# Minibinder mutants against a chemotaxis receptor 4HB domain

The target was the chemotaxis methyl-accepting receptor HlyB-like 4HB MCP domain-containing protein from unclassified Betaproteobacteria.

Target sequence: MRFSGFKTKTVVIALAAAVATSAFGYWGYGELREQQLRNEVTALVTDASLRMQAALSAEAVDDPAILRRFYEHAEAVDADFRKLHDADVTPVADLAYAADDYLLTSREILLRWASSQRHRLELSGSIKALQKHMRADNRTGAWVSEAIRAKERVEDDYRDYNRAVNALSTLLGTFPASREKMAPYVDAALLADERLVQAAREQALAASSQAADEVDRIRQLRTYR

Starting minibinder: SKEALEALLEEIQASKRELERLIAEAEAKDDEESAAEAEDLKFRWRFLDRLEGWVKRKLKAMQ

Every structure, gain, loss and tie described here was computed rather than measured.

## 1. R50->K

The first mutant put lysine in place of R50, on binder helix 2, which hydrogen-bonded to the backbone of target H85. Predicted binding was essentially unchanged, and the starting design remained the running best. K50 only grazed target H85 and T90, suggesting that a long, positive side chain could serve even without the hydrogen bond.

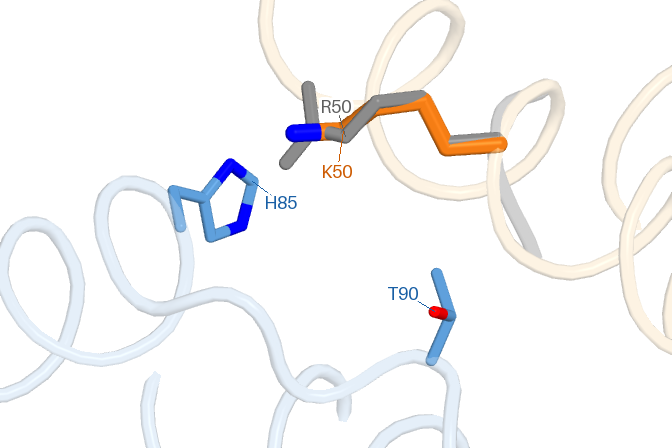
R50->K beside target H85 and T90, with the old side chain gray, the new one orange and target residues blue. These views use one predicted model apiece and draw its polar contacts as dashes; the description keeps to bonds found in a majority of the models.

## 2. R44->Y

Binder R44, also on helix 2, lay against target F81, H85 and L104 and formed a salt bridge with D100. With tyrosine there, the design was a far poorer predicted binder. It could not be placed reliably on the target, but a neutral ring cannot form a salt bridge, which may explain the loss.

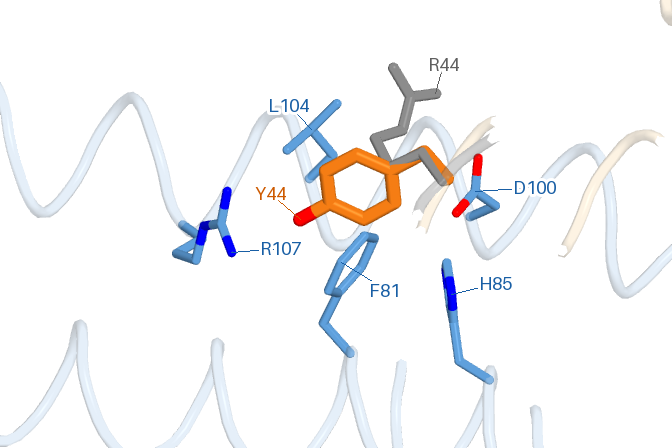
R44->Y overlaid on the earlier pose, with target F81, H85, D100, L104 and R107.

## 3. E11->P

On binder helix 1, E11 rested against target Y97 and hydrogen-bonded to it through its own backbone. Proline reduced predicted binding. Both interactions persisted, so the contacts do not explain the result; proline's tendency to distort helices is a plausible cause.

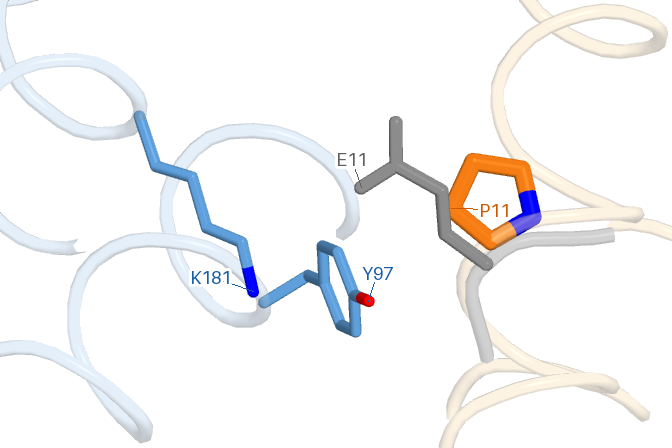
E11->P with target Y97 and K181.

## 4. I12->V

This mutation trimmed a methyl group from binder I12, another helix 1 residue touching target Y97. By the model, the mutant was far less likely to bind. V12 still reached Y97, leaving the size of the drop unexplained, though the fit against the ring may depend on isoleucine's extra bulk.

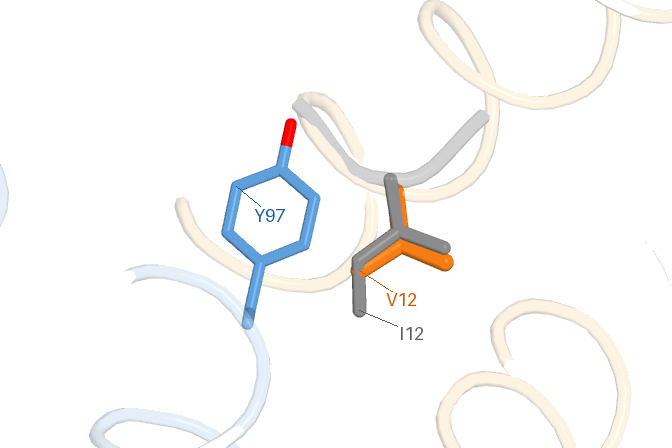
I12->V next to target Y97.

## 5. E11->A

Alanine replaced binder E11, which touched target Y97 and made a backbone hydrogen bond to it. Predicted binding improved, and this mutant became the running best. A11 kept both interactions, so neither needed the carboxylate. Alanine probably helped by favoring the helix while taking up little room beside the ring.

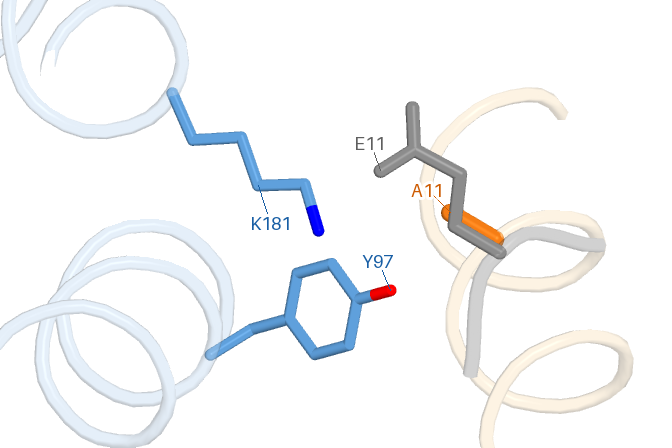
E11->A with target Y97 and K181.

## 6. R50->V

With A11 in place, binder R50 and its hydrogen bond to the target H85 backbone were exchanged for valine. Predicted binding was sharply reduced, and no dependable pose emerged. Valine is short, uncharged and a weak helix former, any of which could have contributed.

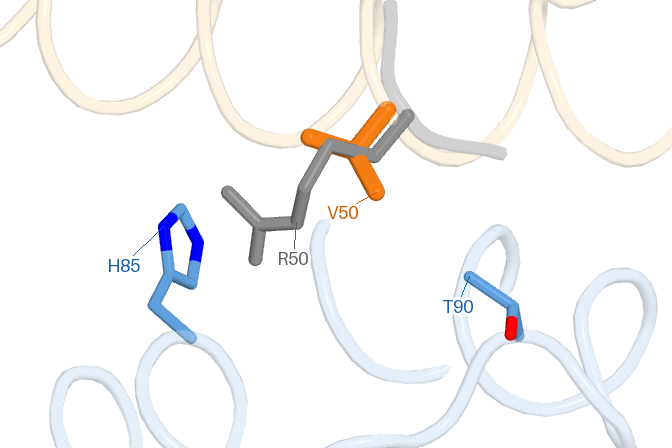
R50->V near target H85 and T90.

## 7. W54->G

Binder W54, on helix 2, covered target loop residues T90 and P91 and the nearby helical A93. Glycine removed that side chain entirely. The result was a better predicted binder, and W54->G joined E11->A in the running best.

G54 merely brushed target T90. Elsewhere, binder L51 gained contact with target V89 and binder K58 hydrogen-bonded to the backbone of target P91, while binder F47 lost touch with target A96. Glycine usually destabilizes helices, so the gain may have come from clearing away the bulky indole and letting its neighbors settle against the loop.

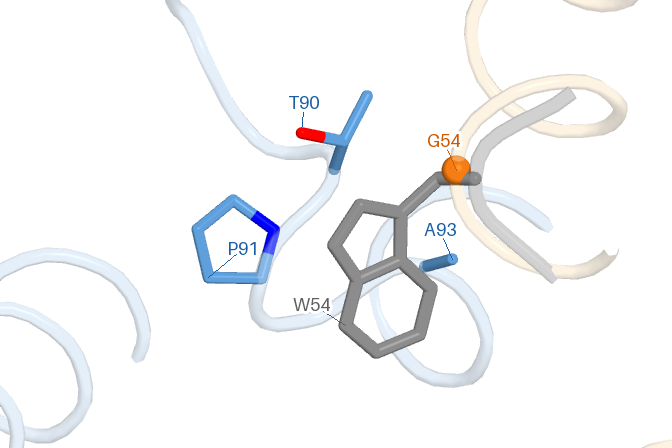
W54->G with target T90, P91 and A93.

## 8. R50->K

Lysine again replaced binder R50, which still bonded to the target H85 backbone in the design carrying A11 and G54. The model found this mutant about as likely to bind, and it was not carried forward. This time K50 kept the hydrogen bond, while binder F47 regained target A96 and binder L51 lost target V89. Lysine's similar showing with and without the bond suggests that length and charge mattered more.

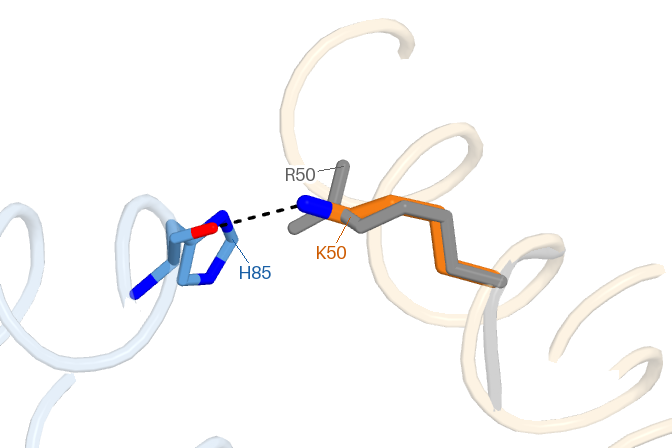
R50->K beside target H85.

## 9. R44->Q

Glutamine took the place of binder R44, which paired with target D100 and leaned on F81, H85 and L104. Predicted binding fell steeply, with no trustworthy pose to inspect. Since glutamine and tyrosine can both donate hydrogen bonds, the missing ingredient was probably arginine's charge, together with its reach toward D100.

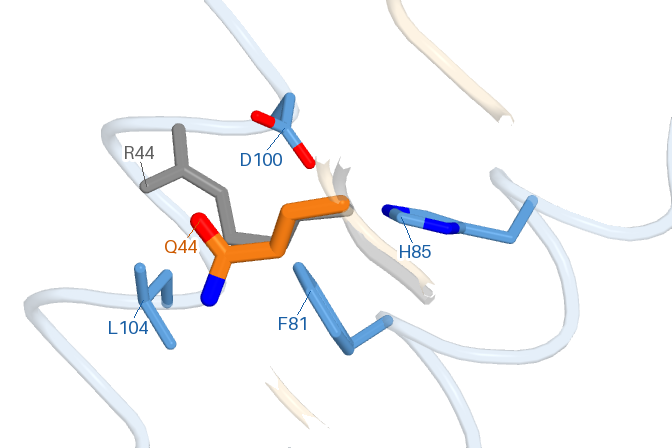
R44->Q overlaid on the earlier pose, with target F81, H85, D100 and L104.

## 10. F47->L

Binder F47, on helix 2, sat among target L84, H85, V89 and D100. Changing it to leucine gave a poorer predicted binder. L47 retained H85 and D100 but no longer met L84 or V89, apparently being too small to fill the hydrophobic part of the site.

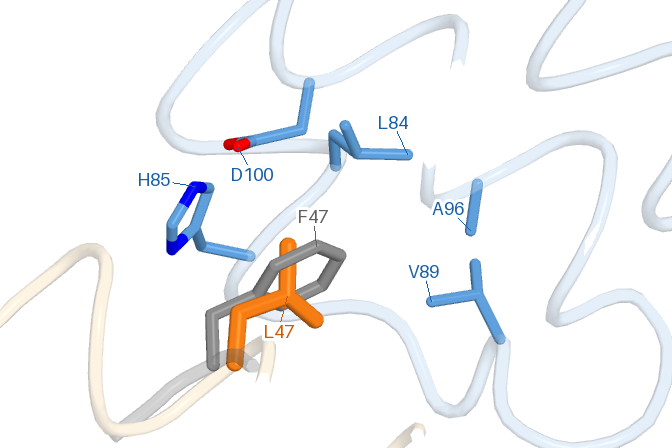
F47->L among target L84, H85, V89, A96 and D100.

## 11. A11->L

Binder A11, in contact with target Y97 and backbone-bonded to it, was enlarged to leucine. Predicted binding was reduced relative to the running best. L11 made the same contacts, so they offer no explanation. Leucine also favors helices, which hints that alanine's small size was part of its advantage.

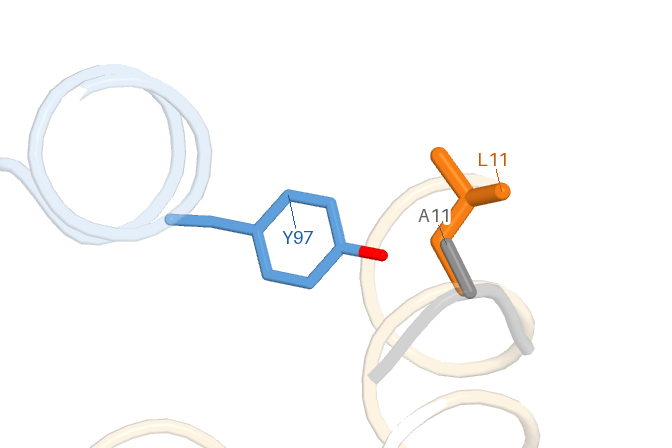
A11->L next to target Y97.

## 12. L48->Y

Binder L48 met target Y97 from helix 2. Tyrosine here left predicted binding about the same, so the running best kept leucine. Y48 held on to Y97 and also touched and hydrogen-bonded to target D100, while binder L51 lost target V89. That loss, or the cost of stripping water from polar groups, may have offset the new bond.

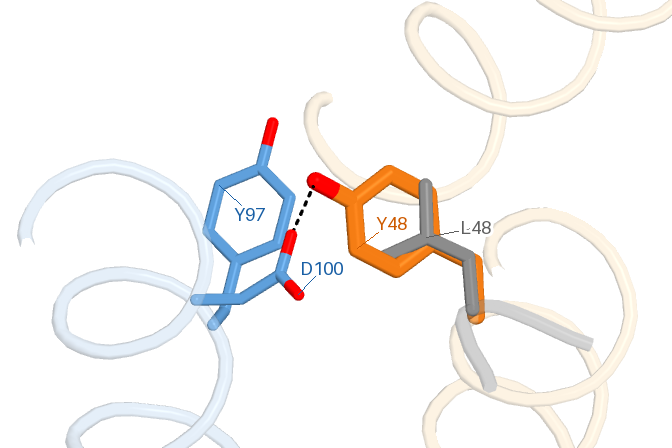
L48->Y with target Y97 and D100.

## 13. F43->R

Arginine replaced binder F43, a helix 2 residue lying across target F81, R82 and H85. By the model, this mutant was more likely to bind, and it became the running best, with A11 and G54 retained.

R43 gave up target F81, stayed against R82 and H85, and added a hydrogen bond to H85. Binder D40 gained a salt bridge with target R107, and binder F47 recovered target A96. These additions presumably outweighed any repulsion between the new arginine and nearby target R82 and R107.

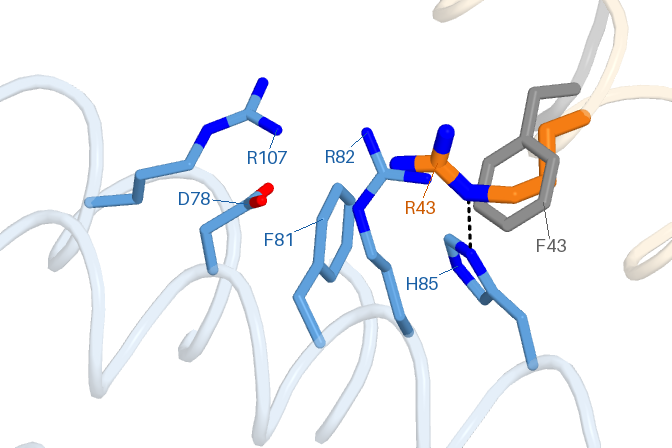
F43->R with target D78, F81, R82, H85 and R107.

## 14. R50->Y

Binder R50, the hydrogen-bond donor to the target H85 backbone, was changed to tyrosine. Predicted binding was reduced. Y50 instead engaged the target loop, bonding to D88 and the V89 backbone and touching T90, while binder K58 gained a bond to the T90 backbone. However, binder F47 and L51 lost target A96 and V89, respectively. The new bonds seemingly could not repay the lost packing and positive charge.

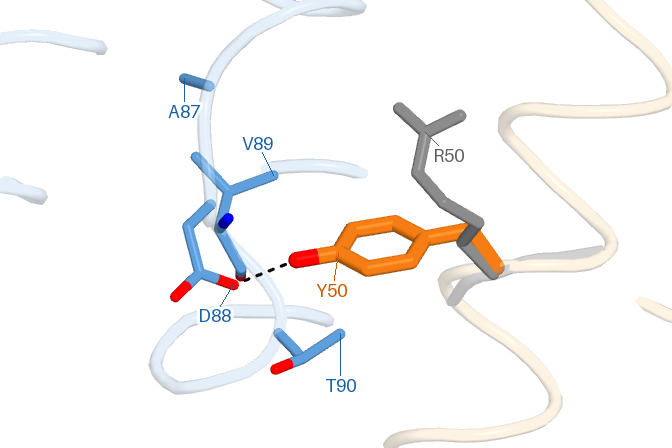
R50->Y with the old binder overlaid on the new pose, showing target A87, D88, V89 and T90.

## 15. F47->T

Threonine replaced binder F47, which now contacted target L84, H85, V89, A96 and D100. The mutant was a much poorer predicted binder, and its position on the target was uncertain. A small, polar side chain would probably leave this largely hydrophobic site even emptier than leucine did.

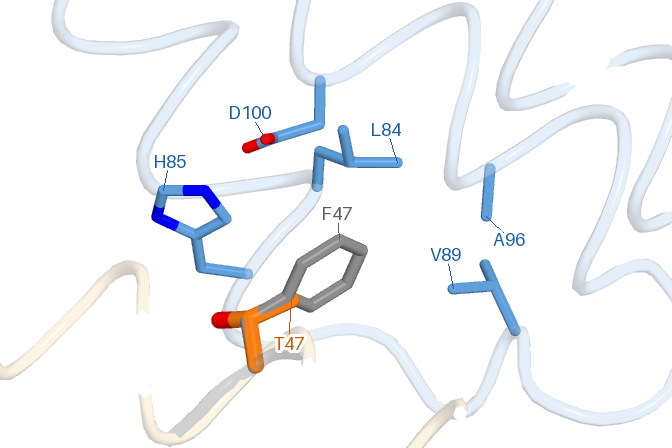
F47->T overlaid on the earlier pose, with target L84, H85, V89, A96 and D100.

## 16. F47->W

Binder F47, nestled among the same target residues, was enlarged to tryptophan. Predicted binding was greatly reduced. W47 kept all of phenylalanine's partners, but binder S15 stopped packing against target Y97, binder D40 lost its salt bridge with target R107, and binder R43 left target R82. The larger ring may have wedged the surrounding interface apart.

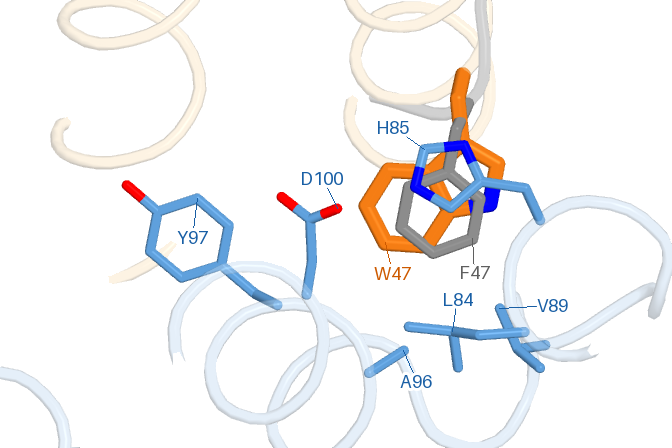
F47->W among target L84, H85, V89, A96, Y97 and D100.

## The final design

The overall best was mutant 13, combining E11->A, F43->R and W54->G. It was a far better predicted binder than the starting design, and its interface was modelled with confidence.

Final sequence: SKEALEALLEAIQASKRELERLIAEAEAKDDEESAAEAEDLKRRWRFLDRLEGGVKRKLKAMQ

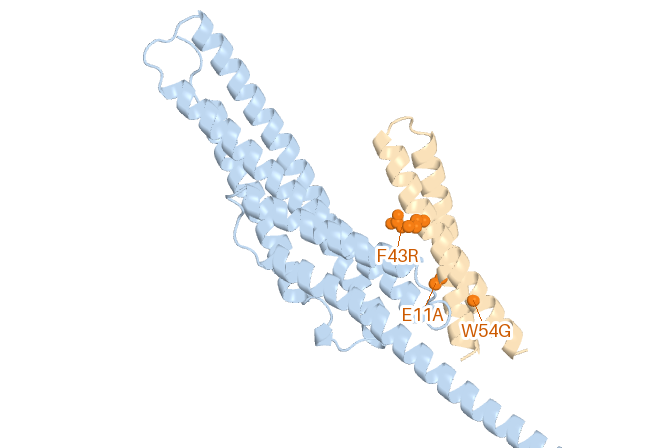
The whole final complex, with the target pale blue, the binder pale orange and side chains that differ from the start as orange spheres.

## What this target wants from a binder

The predictions favor surrounding target Y97 with mostly nonpolar side chains, supplied here by binder L8, A11, I12, L48 and L51, plus a hydrogen bond from S15. Small, helix-forming alanine suited position 11 best, and isoleucine was strongly preferred to valine at 12.

On binder helix 2, they favor phenylalanine at 47 against target L84, V89 and A96, arginine at 44 opposite target D100, and arginine or lysine at 50 near the target H85 backbone. Arginine at 43 and glycine at 54 each outperformed an aromatic residue, though no other replacements were tried there.

The predictions argue against neutral residues at binder positions 44 and 50, smaller or larger side chains at 47, and proline or leucine at 11. Added hydrogen bonds brought no predicted gain at 48 or 50, where they came with lost hydrophobic packing.